# Substitutions in a nanobody designed against a Colwellia DUF2384 protein

The target is a DUF2384 domain-containing protein from Colwellia.

Target sequence: MKNDTERLAAITKAAQAFFVNDNKAAKRWLNHPVRGLDNKRPIDMINTDENASIVLNLIGCLDHGMFV

Starting nanobody, numbered sequentially along the chain: QVQLQESGGGLVQPGGSLRLSCAASGLIDSIAFVGWFRQAPGKEREFVAMINIYKDRTDYADSVKGRFTISRDNGKNTVYLQMDSLKPEDTAVYYCAAISMQDVGYNLDSSFGSWGQGTQVTVSS

Co-folded model of the target and the binder:
């Protein structure tokens, strides 16, 4: 990811996909602290590739790993 | 917070059916997963079924596959467990539990942060 705008777009797209395009739920999640992100908001983790990857990996685990 | 209330338990003969309901109230907009667990006397609580209420993706314990079906209503307020072909081994207290998207962590087992009080299912001739 190249910059904050691209990182935000990727995280937003992933959240919207999880919530099946319920944009209000996705926006709410993006803007509130999450325990698995050390109580940081996903929107505050767009500042580096590493932080954005942490958010994307959490969403990915929820999509695939929650069933185990 | 989210409050969960189970209902639908009871006494049924082997081969019979029951439908359990889990009604959620409170801050329900943040719930992403609802699951059913059960605990028989003297045994550890075990996973039964789970649903991702946004994608309707379901998962089941091997011991109930093909006999139990988890589903939800359109409003995401109520999750059901349809239990068919019941066996005496299914006798247990059944609990529903929920995962909030704000409470998710890397350890998914500990992410079930809301639990109901339980409903008794007894399968006996």
């Amino acid at each position: 990811m190249k910059n904050d705008t691209e990182r935000l777009a990727a995280i937003t797209k992933a959240a919207q996909a999880f919530f099946v395009n319920d944009n209000k739920a996705a926006k709410r999640w993006l803007n509130h602290p999450v325990r698995g992100l050390d109580n940081k908001r996903p929107i505050d983790m767009i500042n580096t590739d590493e932080n954005a990857s942490i958010v994307l990996n959490l969403i990915g685990c929820l999509d695939h790993g929650m069933f185990v | 917070q989210v409050q969960l209330q189970e209902s639908g338990g009871g006494l049924v003969q082997p081969g019979g059916s029951l439908r359990l309901s889990c009604a959620a109230s409170g801050l329900i907009d943040s719930i992403a997963f609802v699951g059913w667990f059960r605990q028989a006397p003297g045994k550890e609580r075990e996973f039964v079924a789970m649903i991702n209420i946004y994608k309707d993706r379901t998962d089941y314990a091997d011991s109930v596959k093909g006999r139990f079906t988890i589903s939800r209503d359109n409003g995401k307020n109520t999750v059901y467990l349809q239990m068919d072909s019941l066996k005496p081994e299914d006798t247990a207290v059944y609990y529903c539990a929920a995962i909030s998207m704000q409470d998710v962590g890397y350890n998914l087992d500990s992410s079930f942060g809301s639990w109901g009080q339980g409903t008794q299912v007894t399968v006996s001739s």

All structures and binding outcomes here are computed predictions, not measurements.

## 1. G113D

Binder G113, in CDR3, has no persistent contact with the target. The predicted effect of G113D on binding is negligible, and the starting design remains the baseline. The aspartate forms a salt bridge with target R35, a gain that may be offset by the cost of desolvating the charges.

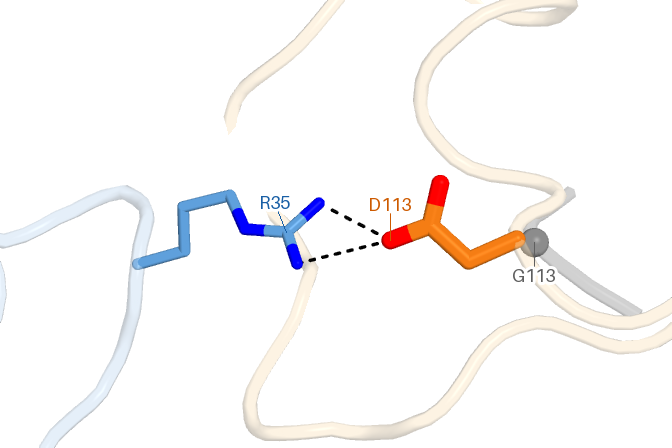
G113D beside target R35, with the old residue in gray, the new side chain in orange and the target in blue. Only one of the repeated predictions is pictured each time, with dashes for its possible hydrogen bonds; only those that persist from model to model count as bonds in the text.

## 2. V104A

Binder V104, in CDR3, touches target L58 and L62 and shares a backbone hydrogen bond with target G36. Relative to the baseline, V104A leaves the predicted association about the same and is not retained. Alanine loses L58 but keeps the G36 bond and the L62 contact. New contacts elsewhere, including binder R57 with target H64, may compensate in this background.

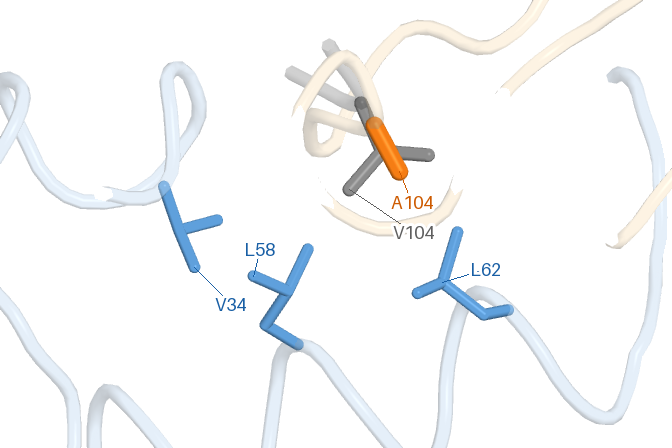
V104A with target V34, L58 and L62.

## 3. Y106F

Binder Y106, also in CDR3, makes no consistent target contact. The Y106F variant is predicted to be a far stronger binder and becomes the baseline. Phenylalanine lies against the target helix at I54, N57, L58 and C61, probably because a ring without a hydroxyl is easier to bury on this largely nonpolar surface. Binder F47 and M50 also gain contacts along target G65 to F67, while binder Q102 loses target W29.

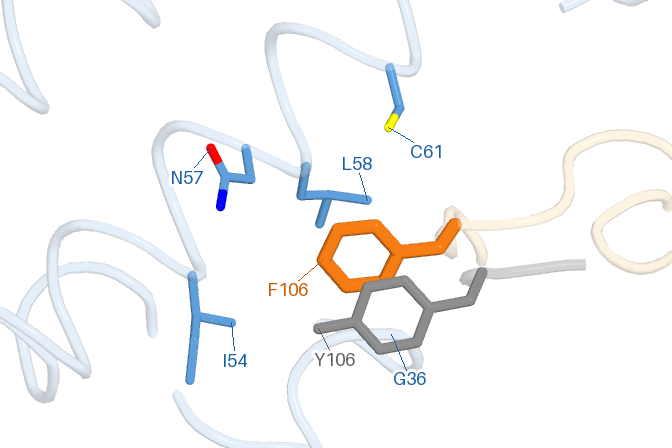
Y106F with target G36, I54, N57, L58 and C61.

## 4. F33T and M50I

Binder F33, in CDR1, rests on target F18 and L62, and binder M50, in CDR2, meets target G65 and M66. For F33T with M50I, the computed verdict is strongly unfavorable, and the baseline stands. Threonine only grazes target M66, isoleucine shifts to target F67, and binder F47 and D59 lose interactions with M66. Removing aromatic cover from a hydrophobic patch is a plausible cause, but the substitutions cannot be separated.

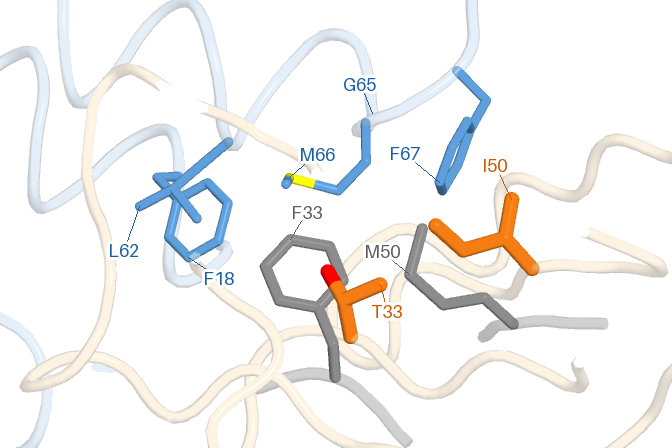
F33T and M50I with target F18, L62, G65, M66 and F67.

## 5. M101E

Binder M101, in CDR3, contacts target F18, F19, W29 and L62, and its backbone hydrogen-bonds to W29. The predicted effect of M101E is favorable, and it is carried forward. Glutamate gives up F18 and L62, keeps the F19 and W29 interactions, and adds a salt bridge with target R28. It likely suits the edge of this aromatic patch because its methylenes can lie against the rings while its carboxylate reaches the arginine.

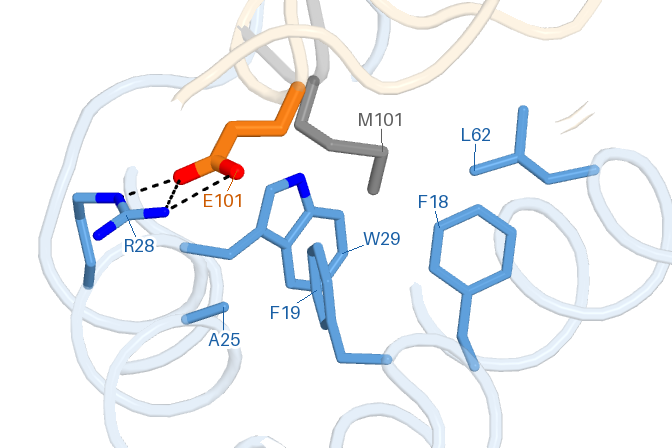
M101E with target F18, F19, A25, R28, W29 and L62.

## 6. V104A

In the baseline carrying Y106F and M101E, binder V104 touches target L62 and bonds to the backbone of target G36. Relative to this baseline, V104A greatly weakens the predicted association, and the candidate is set aside. Alanine only brushes target L62 and M66, the G36 bond disappears, and binder F47 loses target M66 and F67. The contrast with candidate 2 suggests that alanine's effect depends on how the surrounding residues seat the loop.

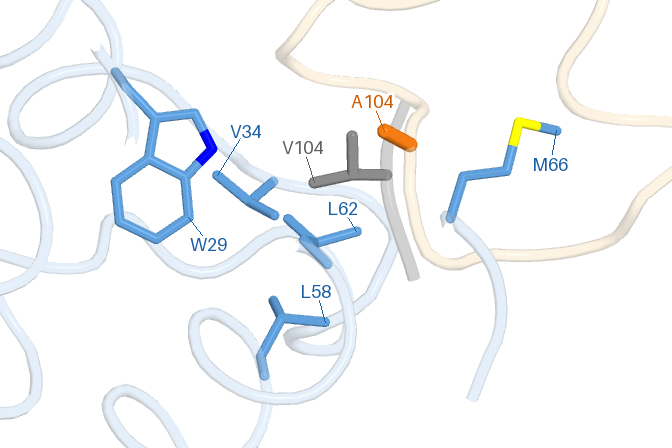
V104A with target W29, V34, L58, L62 and M66.

## 7. Q102K

Binder Q102, in CDR3, lies against target W29 and H32 and pairs with the backbone of target R35. The Q102K variant is predicted to be a much weaker binder than the baseline and is dropped. The lysine cannot be placed reliably, so its contacts offer no explanation. Repulsion from target R28 and R35 is one possibility.

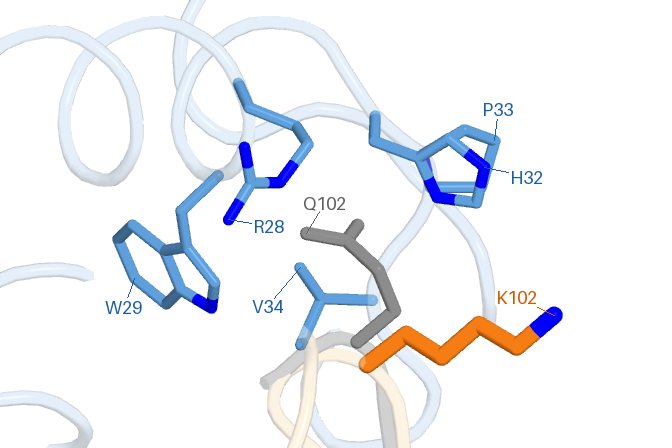
Q102K with target R28, W29, H32, P33 and V34.

## 8. A32I and V104A

Binder A32, in CDR1, has no lasting target contact, while binder V104 engages target G36 and L62. For A32I with V104A, the computed verdict is favorable, and both enter the baseline. Isoleucine reaches target F18 and F19, and alanine preserves the G36 bond and L62 contact. Binder Y54, K55 and R57 also gain contacts. Because V104A alone does poorly on the same baseline, the gain probably comes from I32 covering the aromatic patch, although A32I is not tested alone.

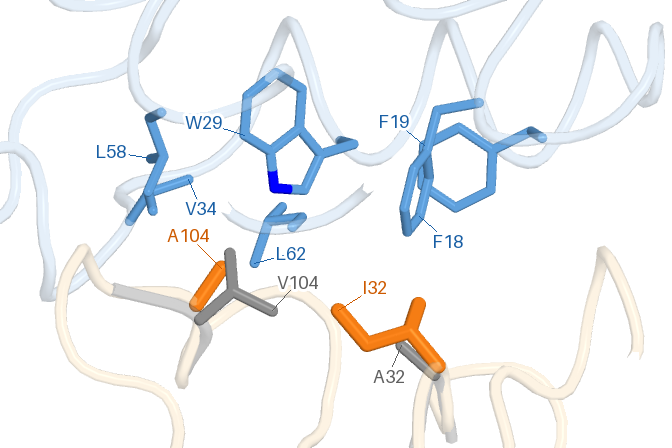
A32I and V104A with target F18, F19, W29, V34, L58 and L62.

## 9. F33M and D59V

Binder F33 touches target F18 and L62. Binder D59, in CDR2, contacts target M66 and F67 and hydrogen-bonds to the M66 backbone. The predicted effect of F33M with D59V is strongly unfavorable, and neither is kept. Methionine merely skims target L62, valine has only marginal contact with target H64 and G65, and binder F47 loses M66 and F67. Loss of the ring, the hydrogen bond or both may be responsible.

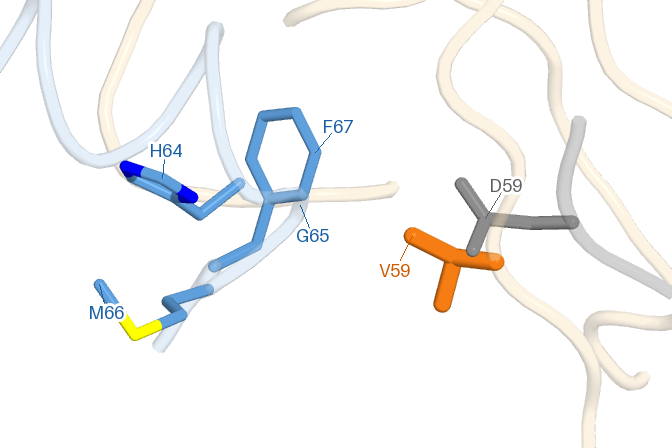
D59V with target H64, G65, M66 and F67.

## 10. Y54N and F106D

Binder Y54, in CDR2, meets target F19, D22 and A25, and binder F106 covers target I54, N57, L58 and C61. Together, Y54N and F106D sharply weaken the modelled association, so the baseline is unchanged. Neither new residue has a dependable position. Replacing aromatic rings with small polar groups presumably sacrifices hydrophobic burial, but the share of each substitution is unknown.

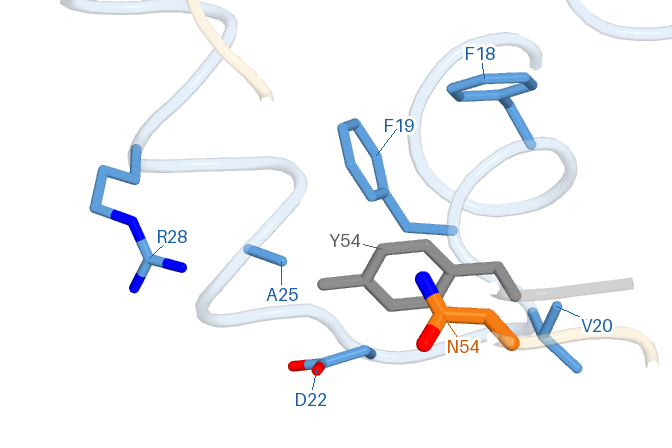
Y54N with target F18, F19, V20, D22, A25 and R28.

## 11. D29A and A104Y

Binder D29, in CDR1, hydrogen-bonds through its backbone to target R28, and binder A104 engages target G36 and L62. The variant with D29A and A104Y is expected to bind far more weakly than the baseline and is not retained. The placement of both residues is uncertain. Tyrosine may be too bulky where the backbones meet, though removing an acid near R28 could also matter.

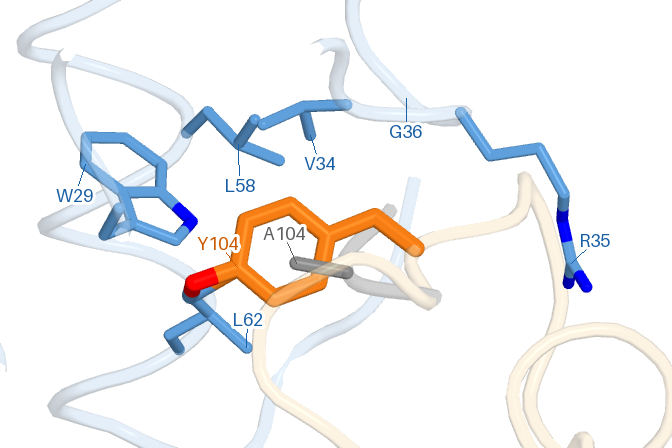
A104Y with target W29, V34, R35, G36, L58 and L62.

## 12. F112Y

Binder F112, in CDR3, sits against target M66. For F112Y, the predicted verdict is strongly unfavorable, and phenylalanine stays. Tyrosine contacts target F67 instead, binder F47 loses M66, and binder M50 loses target G65 and M66. The added hydroxyl seems to disturb the nonpolar cluster around the target's C-terminal tail.

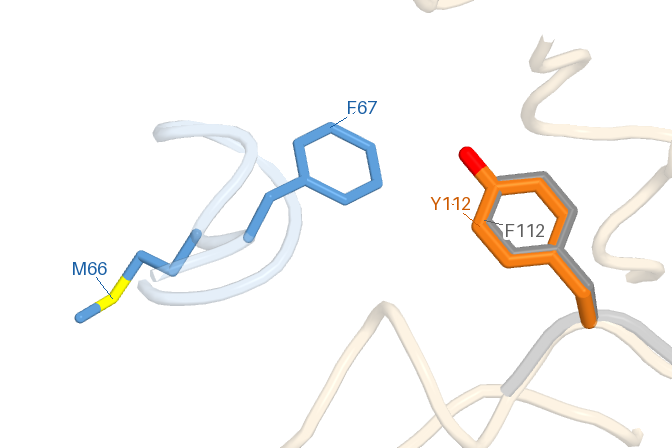
F112Y with target M66 and F67.

## 13. S111K

Binder S111, in CDR3, hydrogen-bonds through its backbone to target R35. The computed effect of S111K is strongly unfavorable, and the baseline holds. Lysine makes only glancing contact with target R35 and M66, while binder F47 and D59 lose their hold on M66. The longer side chain may displace the loop, with charge repulsion from R35 possibly contributing.

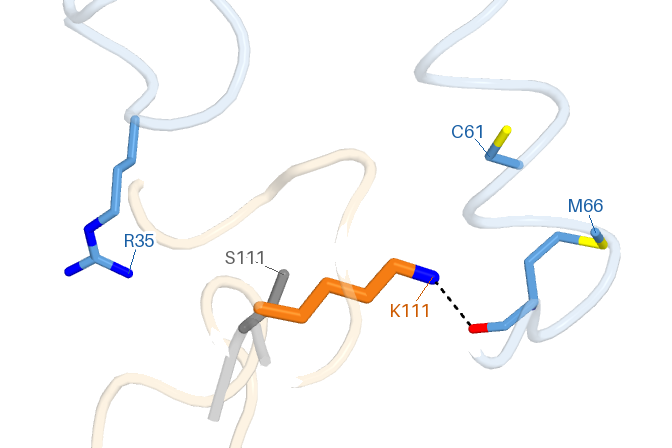
S111K with target R35, C61 and M66.

## 14. S111E

S111E places an acid at the same binder position, where the serine backbone bonds to target R35. Relative to the baseline, it greatly weakens the predicted association and is discarded. Glutamate finds no stable partner, even with R35 nearby, and binder D59 again loses target M66. Since both charges fare badly, the position more likely depends on serine's small size or its influence on loop shape.

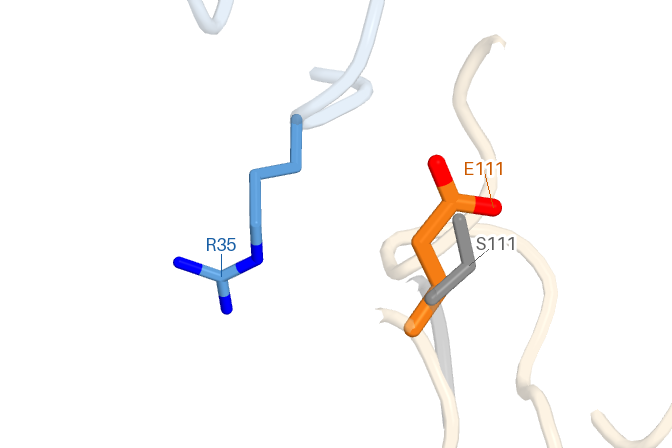
S111E with target R35.

## 15. Y54N and R57F

In CDR2, binder Y54 touches target F19, D22 and A25. Binder R57 lies against target H64 and hydrogen-bonds to the backbones of target D63 and H64. The variant with Y54N and R57F is predicted to be a far weaker binder and is not adopted. Neither side chain is placed with confidence, so the contacts cannot show which substitution is responsible.

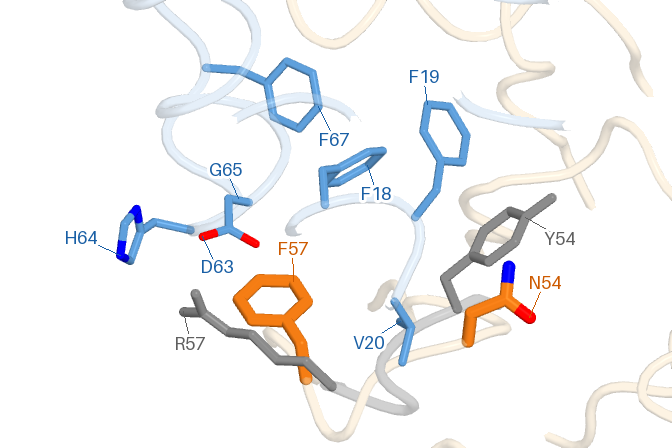
Y54N and R57F with target F18, F19, V20, D63, H64, G65 and F67.

## 16. R57F

R57F alone replaces the binder arginine that bonds to the backbones of target D63 and H64. The computed verdict is strongly unfavorable, and arginine stays. Phenylalanine makes no sustained target contact, probably because it cannot donate hydrogen bonds to the carbonyls at the end of the target helix. This substitution could account for candidate 15 by itself, leaving the effect of Y54N unresolved.

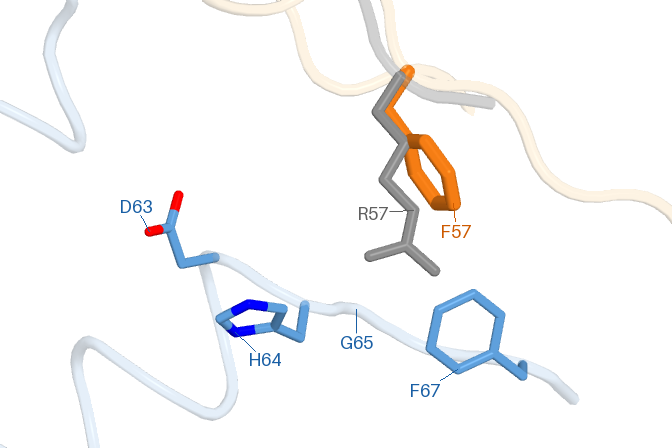
R57F with target D63, H64, G65 and F67.

## 17. Q102M and A104L

Binder Q102 and A104 pair with the backbones of target R35 and G36, respectively, and A104 also touches target L62. The predicted effect of Q102M with A104L is strongly unfavorable, and neither is kept. These interactions all persist and leucine adds contact with target W29, while binder D59 loses its hydrogen bond to target M66. Such modest changes do not readily explain so large a decline.

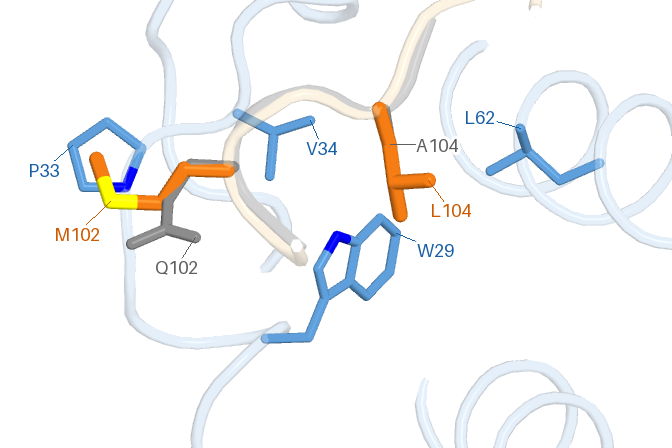
Q102M and A104L with target W29, P33, V34 and L62.

## Final design and predicted preferences

Candidate 8 is the best design overall. It carries A32I, M101E, V104A and Y106F, has a confidently modelled interface, and is predicted to bind far better than the starting nanobody.

Final sequence: QVQLQESGGGLVQPGGSLRLSCAASGLIDSIIFVGWFRQAPGKEREFVAMINIYKDRTDYADSVKGRFTISRDNGKNTVYLQMDSLKPEDTAVYYCAAISEQDAGFNLDSSFGSWGQGTQVTVSS

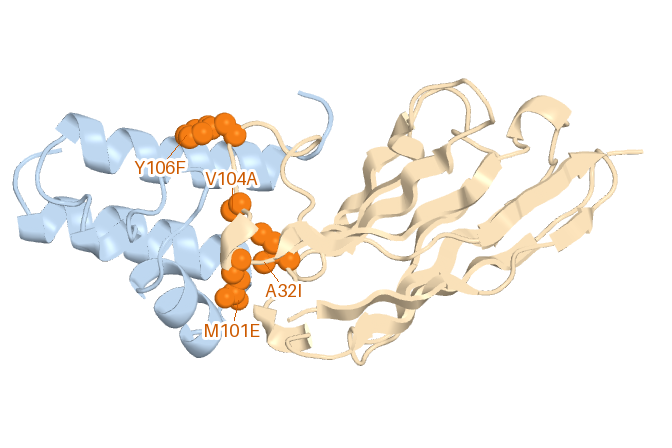
The final complex, with the target in pale blue, the binder in pale orange and the side chains that differ from the start as orange spheres.

The predictions favor hydrophobic cover across the target's nonpolar surfaces. Phenylalanine at binder position 106 suits the target helix from I54 to C61 and gives the largest step forward. Binder I32 and F33 cover the patch formed by target F18, F19 and L62, with binder Y54 alongside. Binder framework residue F47 joins M50, L108 and F112 around target M66, and many poorly performing candidates lose contacts there.

At the margins, the predictions favor polar residues with specific partners. These are glutamate at binder position 101 for target R28, arginine at 57 for the target D63 and H64 backbone, and probably aspartate at 59 for the target M66 backbone. Binder Q102, A104 and S111 hold the target R35–G36 loop through their backbones. Small side chains appear to suit 104 and 111, although alanine at 104 enters an improved design only alongside I32.

The substitutions to avoid, on these predictions, are tyrosine at binder positions 106 or 112, lysine at 102, long charged residues at 111 and phenylalanine at 57. Bulky residues at 104 and loss of the rings at 33, 54 or 106 also look unfavorable, but that evidence comes only from paired substitutions.